Designing a nanobody against YycN

The target is the putative N-acetyltransferase YycN from Acidithiobacillus.

Target sequence: MIDPIHKISYVAMPAEYISSFTAALIKHHSTQLRQAMNCSEEMAQLITMQQIQELQKKKHEPSHQYLVAAQWQRDIIGGAWYYAPPKQVAILQWLMIEPAFQGQGHGKRLLAHVIAQSCSAESVGLALHVFIANHKSVSLYEGMGFSDVGKEMYLTW

Starting nanobody, numbered sequentially along the chain like the target: QVQLVETGGGLVQAGGSLRLSCVASGGTSDYTPLGWFRQAPGKERDFVAGIGWFTDNKYYQDSVKGRFTISRDNAKNTVYLQMNSLKPEDTAVYYCKASRQGGGVGGSFISVWGRGTLVTVSS

Computed backbone of the complex, before any changes:
Amino acid sequence: MIDPIHKISYVAMPAEYISSFTAALIKHHSTQLRQAMNCSEEMAQLITMQQIQELQKKKHEPSHQYLVAAQWQRDIIGGAWYYAPPKQVAILQWLMIEPAFQGQGHGKRLLAHVIAQSCSAESVGLALHVFIANHKSVSLYEGMGFSDVGKEMYLTW
Amino acid sequence: QVQLVETGGGLVQAGGSLRLSCVASGGTSDYTPLGWFRQAPGKERDFVAGIGWFTDNKYYQDSVKGRFTISRDNAKNTVYLQMNSLKPEDTAVYYCKASRQGGGVGGSFISVWGRGTLVTVSS
Repeated sequence: MIDPIHKISYVAMPAEYISSFTAALIKHHSTQLRQAMNCSEEMAQLITMQQIQELQKKKHEPSHQYLVAAQWQRDIIGGAWYYAPPKQVAILQWLMIEPAFQGQGHGKRLLAHVIAQSCSAESVGLALHVFIANHKSVSLYEGMGFSDVGKEMYLTW
Repeated sequence: QVQLVETGGGLVQAGGSLRLSCVASGGTSDYTPLGWFRQAPGKERDFVAGIGWFTDNKYYQDSVKGRFTISRDNAKNTVYLQMNSLKPEDTAVYYCKASRQGGGVGGSFISVWGRGTLVTVSS
């Protein structure tokens, strides 16, 4: 551990990291979807791009999209992308803590920040998607009060 | 069964230099070596230096800033640690850490460790 929690701040994601942060989401989602569906890389990439395009077409997305970074001593160590419109359930699109800083509670604290910001934006809850094979993340989210609302199931041939 | 192979350790005099290398190979090949840790006798494994997954920033423990430099070669799936101005307190087994993304939104990283390479800095 190289950082006490008292030195973390949350700031707008610097523009220079947005593309690589988003690329990490796309790669992660495609990889996990391929494994979860036991499908080809090409199919997983197609589905991932369709899902990303659906998110980008939301009617309200420009005015309620937030891209926040976790900052330690002027260094960015993680970030989150979320959509938090008033009077609706907010959506956590992506959250990531750099590997060097994992295992220190930074992910949980960043998620708590997103929850607090979504509440301040007058959203009525926060939803997320997690692949069921990620048992540690599922356990973390359940411990923070998230509940399952449904299953996404695929049949491929 | 990804394998991490650290090289470059050894015995060096105080004030000297060493360069550590860690190559990740085998298994799924989606593991990326991005960090160095060390463990001195009787102590816990401690972070030394790392490279950000999406930021590409270089992160250093305060005690090594200005003396150690981390770098990588993506084509060789290799991470390096250049250690200059070595001190006896740098004596430790140095471990490479490689990571891949886990599942879920905000997916945690799944990490593996190398076997370590001993660095001994004598007075």

The structures here are computed rather than measured, so every effect on binding is a prediction.

What do Y59F and G104D do to the starting nanobody? In CDR2, Tyr59 packs against the target's Asp75 and Phe101 and hydrogen-bonds to the Ile76 backbone. In CDR3, the Gly104 backbone bonds to the target's His28.

Prediction: The pair is tolerated, with little change in rank, and the starting design remains the running best. Phe59 gives up the hydrogen bond but adds packing on the target's Ile77 and Glu98, while Asp104 gains bonds to Ser137 and Tyr141. Gains and losses may cancel.

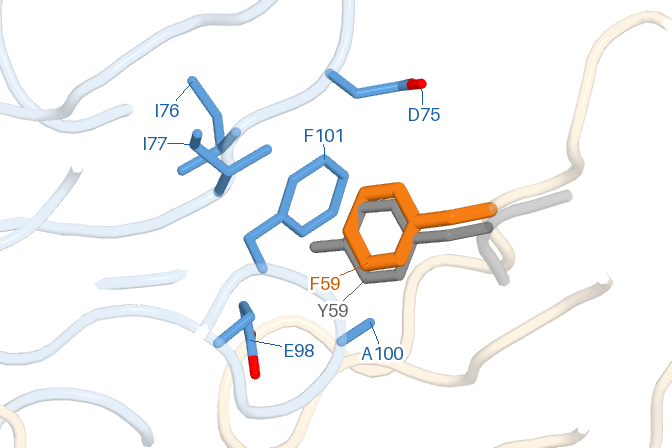
Y59F beside the target's Asp75, Ile76 and Phe101, with the old side chain gray, the new one orange and target residues blue. Each close-up shows one of several predicted models, with close polar atoms joined by dashes; some don't hold up in repeat predictions, and the text doesn't count them.

How does CDR3 respond to V105S and S108D? Val105 packs on the target's Leu92 and Trp94, and its backbone bonds to Tyr141. Ser108 only grazes the target's Gln102, Asn134 and Ser137.

Prediction: This design ranks better and becomes the running best. Ser105 leaves the hydrophobic contacts behind, and its backbone bonds to the target's Asn134 and Ser137 instead. Asp108 lies loosely by Gln102 and Lys136. A more polar loop may suit this polar patch, with the lysine offering an opposite charge, though neither substitution can be credited alone.

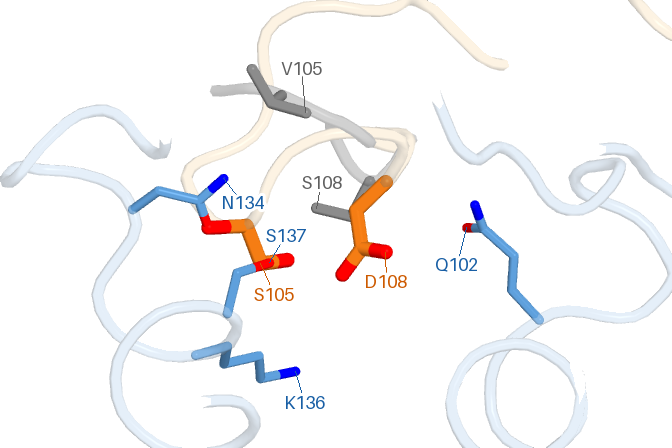
V105S and S108D near the target's Asn134, Lys136 and Ser137.

What happens with T55D, Y59R and G107Y? Thr55, in CDR2, packs on the target's Tyr17, Ile76 and Glu98, bonding to Glu98 through both side chain and backbone. Tyr59 lies against the target's Asp75 and Phe101, and the Gly107 backbone bonds to its Gln102.

Prediction: The design ranks far lower, and the nanobody shifts. Arg59 keeps the tyrosine's contacts, and Tyr107 packs on the target's His28, Trp94, Met96 and Ser137. Asp55, however, replaces the bonds to Glu98 with a nearby like charge, so repulsion is a plausible contributor.

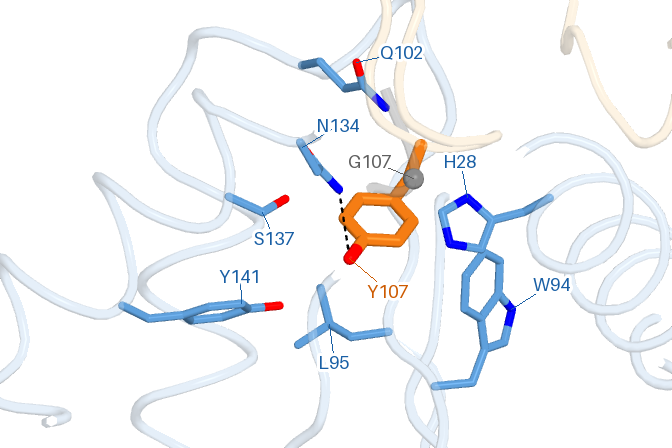
G107Y among the target's His28, Trp94 and Ser137.

What about T55N with S105R? Thr55 is bonded to the target's Glu98, and the Ser105 backbone to its Asn134 and Ser137.

Prediction: These substitutions weaken modelled binding and move the nanobody. Asn55 hardly reaches Glu98, and Arg105 only brushes the target's Ala133 and His135. Both positions lose their hydrogen bonds, which suggests that removing the charge conflict at 55 is not enough.

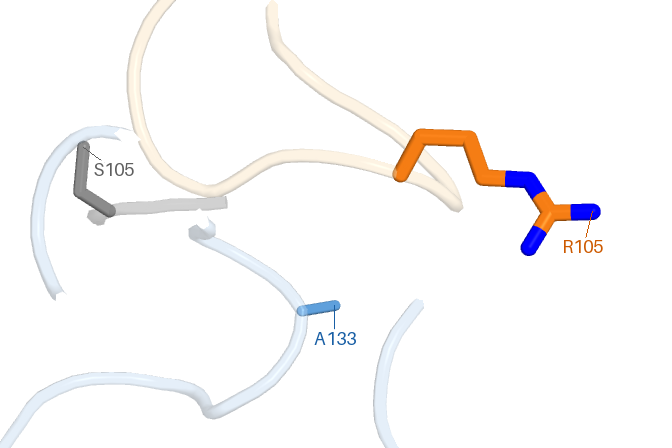
S105R beside the target's Ala133.

Where do T55A and F109I take the design? Thr55 offers its hydroxyl to the target's Glu98. Phe109, in CDR3, packs on the target's Met96, Pro99 and Gln102, with a backbone bond to Gln102.

Prediction: The pair is very damaging, leaving no reliable binding pose from which to read contacts. Alanine has no hydroxyl and isoleucine has no broad ring, so either loss could matter.

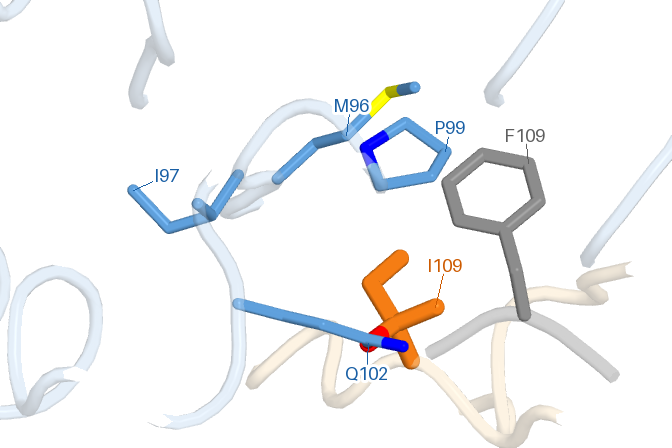
F109I with the target's Met96, Pro99 and Gln102.

What comes of Y31W, S105G and G106N? Tyr31, in CDR1, has no lasting contact with the target. The Ser105 backbone bonds to the target's Asn134 and Ser137, while Gly106 skims its His28 and Asn134.

Prediction: The rank is about the same, and the running best stays. Trp31 makes no lasting contact either. Gly105 loses the backbone bonds, while Asn106 gains a bond to the target's Tyr141, possibly an even trade.

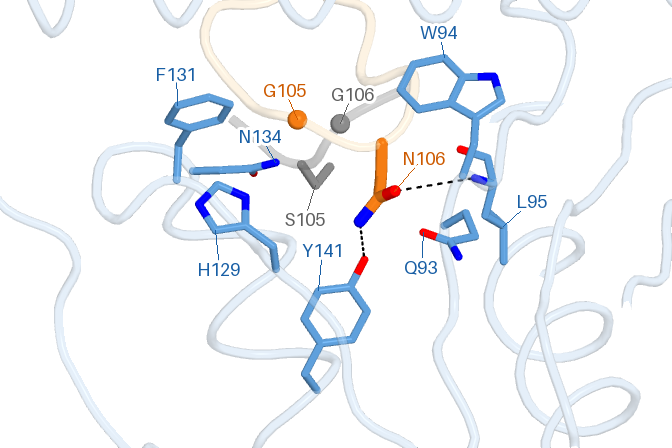
S105G and G106N near the target's Phe131, Asn134 and Tyr141.

How does the design fare with T55F and Y59R? Thr55 sits among the target's Tyr17, Ile76 and Glu98, and Tyr59 bonds to the backbone of that same Ile76.

Prediction: It ranks far worse, and the nanobody cannot be placed with confidence. A phenyl ring may be too bulky for the threonine's site and cannot replace its bond to Glu98. Arg59 has appeared only alongside changes at 55, so its share is unknown.

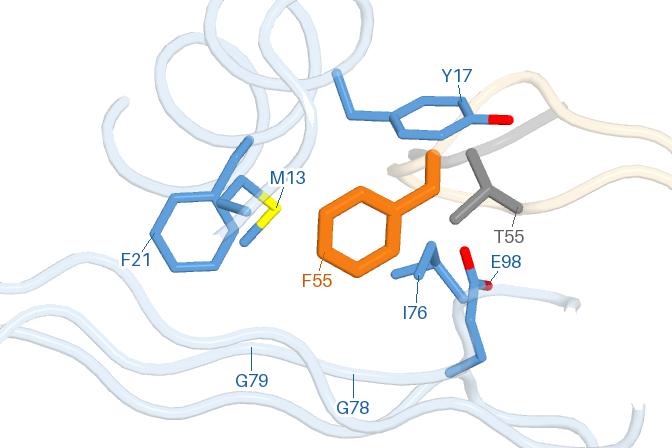
T55F among the target's Tyr17, Phe21, Ile76 and Glu98.

What is the effect of T55S, S105T and F109Y, each a swap between close relatives? Thr55 bonds to the target's Glu98, the Ser105 backbone bonds to its Asn134 and Ser137, and Phe109 rests on its Met96, Pro99 and Gln102.

Prediction: Together they greatly weaken predicted binding, and no dependable pose emerges. Serine keeps the hydroxyl at 55 but lacks the methyl group, which may help pack and orient it. The added branch at 105 or hydroxyl at 109 could also be responsible.

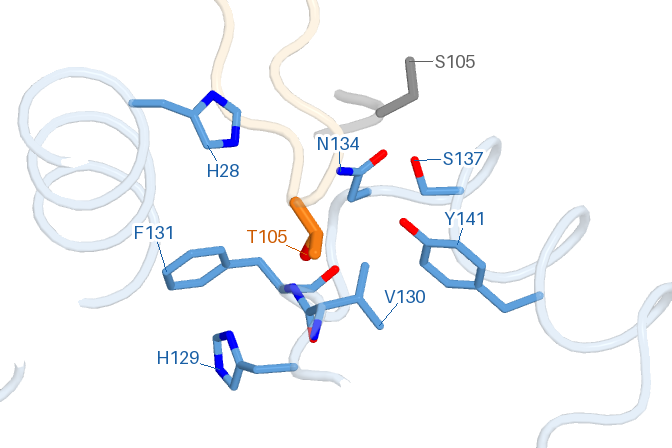
S105T near the target's His28, Asn134 and Ser137.

What follows from W53L, G103P and G106D? Trp53, in CDR2, packs on the target's Met96 and Pro99, with a backbone bond to Glu98. In CDR3, Gly103 lightly touches the target's Gln32, and Gly106 its His28 and Asn134.

Prediction: The trio is advantageous and is carried forward into the running best. Leu53 keeps the contacts with the target's Glu98 and Pro99, while Pro103 grazes Gln35 and Asp106 grazes Ala133, Asn134 and Lys136. The nanobody shifts, bringing framework Phe37 onto the target's Gln104 and Phe47 onto its Trp72 and Phe101. Those contacts also appeared with T55N and S105R, so they cannot explain the gain alone. Replacing two glycines may stiffen the loop, and Asp106 may benefit from the nearby lysine.

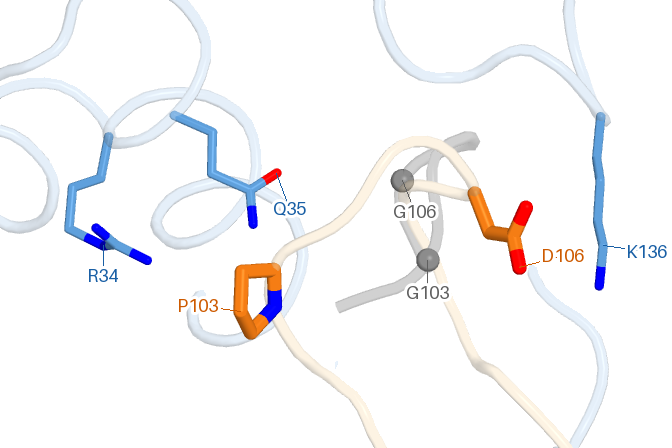
G106D and G103P with the target's Arg34, Gln35 and Lys136.

What do F54T and S99D bring? Phe54, in CDR2, fills a largely hydrophobic site formed by the target's Phe21, Ala24 and Met96 through Pro99, and its backbone bonds to Glu98. The nanobody's Ser99 just touches the target's Pro99.

Prediction: The rank falls sharply, with no trustworthy pose. Threonine is probably too small and polar for this site, and aspartate at 99 may add a charge with no partner.

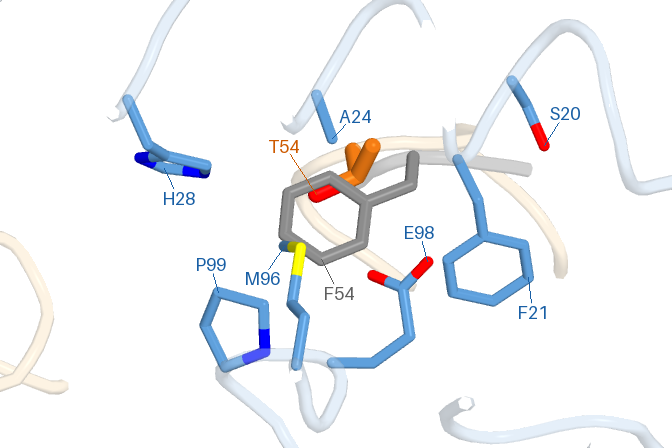
F54T facing the target's Phe21, Ala24 and Met96.

How do L34W and D106S play out? Leu34, in CDR1, makes only glancing contact with the target's Pro99 and Ala100, as Asp106 does with its Ala133, Asn134 and Lys136.

Prediction: This design ranks much lower. Trp34 packs on the target's Pro99 and Ala100, and Ser106 bonds to Ser137 and Tyr141. But the nanobody shifts, and Phe37 and Phe47 lose their packing on the target's Gln104, Trp72 and Phe101. The bulky tryptophan may push the framework away, at a cost the new contacts do not repay.

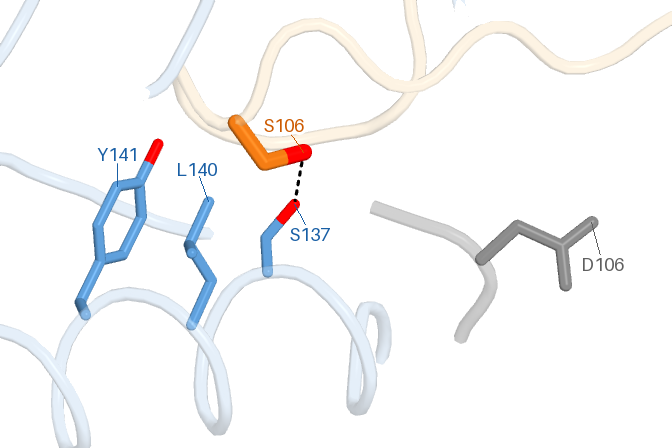
D106S beside the target's Ser137, Leu140 and Tyr141.

What happens when CDR2 takes G52P and F54M? Gly52 lightly touches the target's Glu98, and Phe54 lies against its Phe21, Ala24 and Met96.

Prediction: The pair is strongly damaging, and no convincing pose is found. Proline may distort the backbone that bonds to Glu98. Methionine is hydrophobic but flexible, and its own effect cannot be separated out.

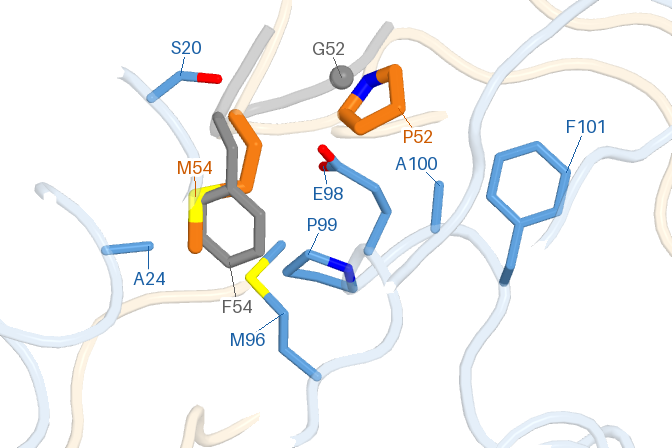
F54M and G52P near the target's Ala24, Met96 and Glu98.

And F54K, K97Q and S105Y? Phe54 occupies the site by the target's Phe21. Lys97, at the base of CDR3, bonds to the backbone of the target's Pro99, Ala100 and Gln102. Ser105 now shares a backbone-to-backbone bond with the target's His135.

Prediction: Modelled binding is far weaker, without a reliable pose. Lysine at 54 would bring charge into a greasy site, while glutamine at 97 removes a positive group well suited to backbone carbonyls. The bulk of Tyr105 could contribute too.

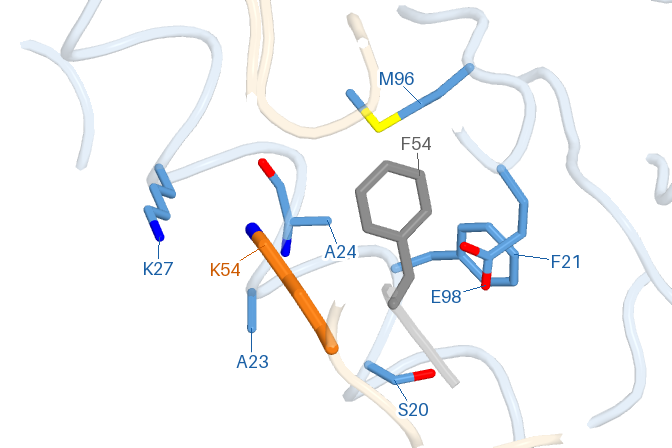
F54K among the target's Phe21, Ala24, Lys27 and Met96.

What is the result of T28S and F54I? Thr28, in CDR1, has no persistent target contact. Phe54 packs on the target's Phe21, Ala24 and Met96 through Pro99.

Prediction: The design ranks higher and takes over as the running best. Ser28 also lacks steady contact. Ile54 keeps the packing on the target's Phe21, Ala24, Met96 and Glu98 and the backbone bond to Glu98, and trades Ile97 and Pro99 for Ser20. A compact, branched hydrophobe may fit more snugly than the ring. That makes F54I the likelier cause, although it was not tried alone.

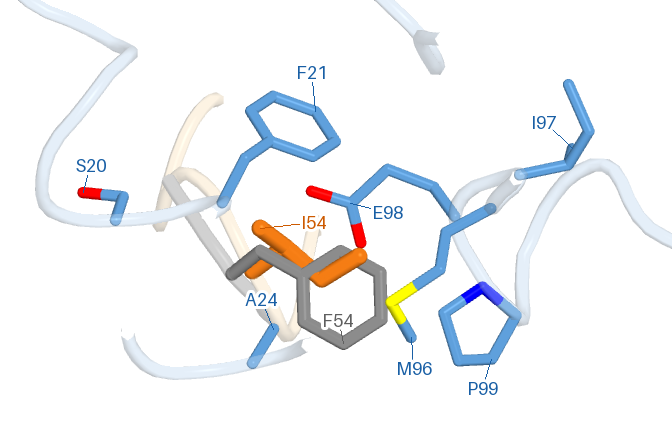
F54I against the target's Ser20, Phe21, Ala24 and Met96.

What do K97F, P103L and D106I do to CDR3? Lys97 bonds to the target's backbone at Pro99, Ala100 and Gln102. Pro103 now has no steady contact, and Asp106 only brushes the target's Asn134.

Prediction: They weaken predicted binding severely, leaving the pose unresolved. Phenylalanine cannot make the lysine's hydrogen bonds, and the other substitutions put greasy side chains near a fairly polar surface. Either could explain the drop.

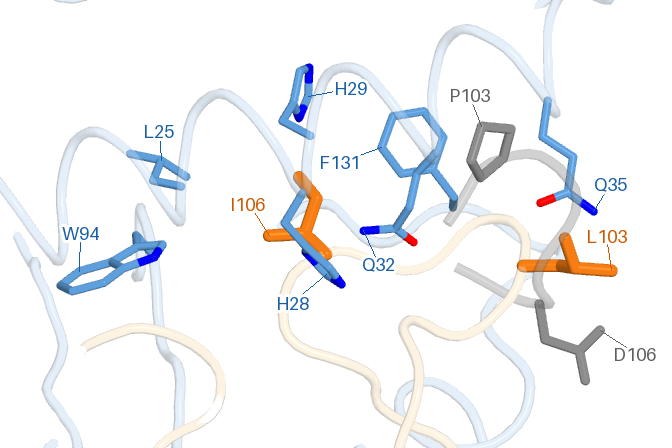
D106I and P103L near the target's His28, Gln32 and Gln35.

Where do L53N, T55V and D106W lead? Leu53 packs on the target's Pro99, with a backbone bond to Glu98. Thr55 now packs on the target's Tyr17 and Phe21 and still bonds to Glu98. Asp106 sits loosely by the target's Asn134.

Prediction: The design ranks far worse. Asn53 keeps the leucine's contacts, and Trp106 packs on the target's His28. Val55 preserves the threonine's packing and backbone bond but loses the side-chain bond to Glu98. Bonds from Asn57 to the target's Tyr17 and from Lys97 to its Pro99 also vanish. This fits a need for both threonine's shape and its hydroxyl, without proving it.

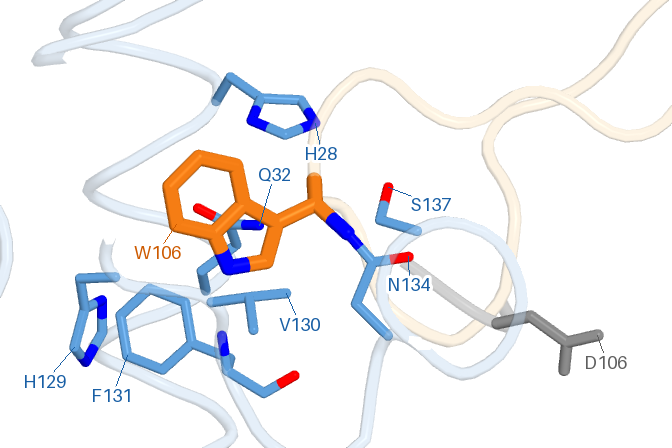
D106W beside the target's His28, Phe131 and Asn134.

What about Y59T and G107S? Tyr59 spreads over the target's Asp75, Ile76, Ile77 and Phe101 and bonds to the Ile76 backbone. The Gly107 backbone bonds to the target's His28.

Prediction: The pair is highly damaging and yields no credible pose. Threonine is probably too short to cover a patch that phenylalanine and arginine could both reach, and serine may restrict a turn that relies on glycine.

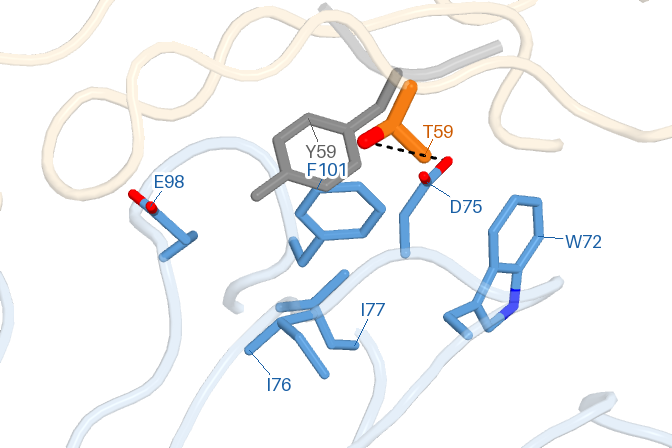
Y59T facing the target's Asp75, Ile76, Ile77 and Phe101.

The best design overall carries T28S, W53L, F54I, G103P, V105S, G106D and S108D. It ranks far better than the start, though its predicted interface is only moderately confident.

Its sequence: QVQLVETGGGLVQAGGSLRLSCVASGGSSDYTPLGWFRQAPGKERDFVAGIGLITDNKYYQDSVKGRFTISRDNAKNTVYLQMNSLKPEDTAVYYCKASRQGPGSDGDFISVWGRGTLVTVSS

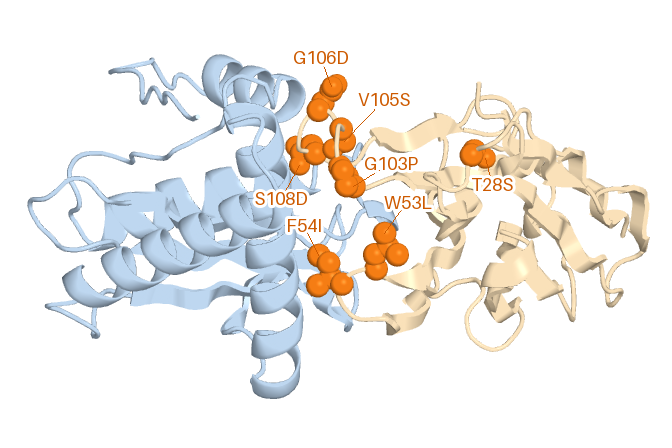
The final complex, with the target pale blue, the nanobody pale orange and side chains that differ from the start as orange spheres.

Because the substitutions came in groups, the lessons for individual positions are inferences. The predictions favor a binder whose CDR2 gathers around the target's Glu98, with backbone bonds from positions 53 to 55. They favor leucine at 53 against the target's Pro99, a branched hydrophobe such as isoleucine at 54 against its Phe21, Ala24 and Met96, and threonine at 55, with Asn57 bonding to the target's Tyr17. Position 59 suits an aromatic ring over the target's Asp75 to Ile77 and Phe101.

In CDR3, the predictions favor Lys97 against the target's backbone, Phe109 on its Pro99 and Gln102, glycine at 107 by its His28, proline at 103, and small polar or acidic residues at 105, 106 and 108 toward its Asn134 to Ser137. The framework completes the modelled interface, with Phe37 on the target's Gln104, Phe47 on its Trp72 and Phe101, and Tyr60 to Asp62 along its Lys7, Trp72 and Gln73.

The predictions argue against replacing Thr55 or Lys97, since every design that did so ranked lower. They also disfavor polar or charged side chains at 54, proline at 52, and bulky residues at 34 or 105 to 107, even where those make new contacts.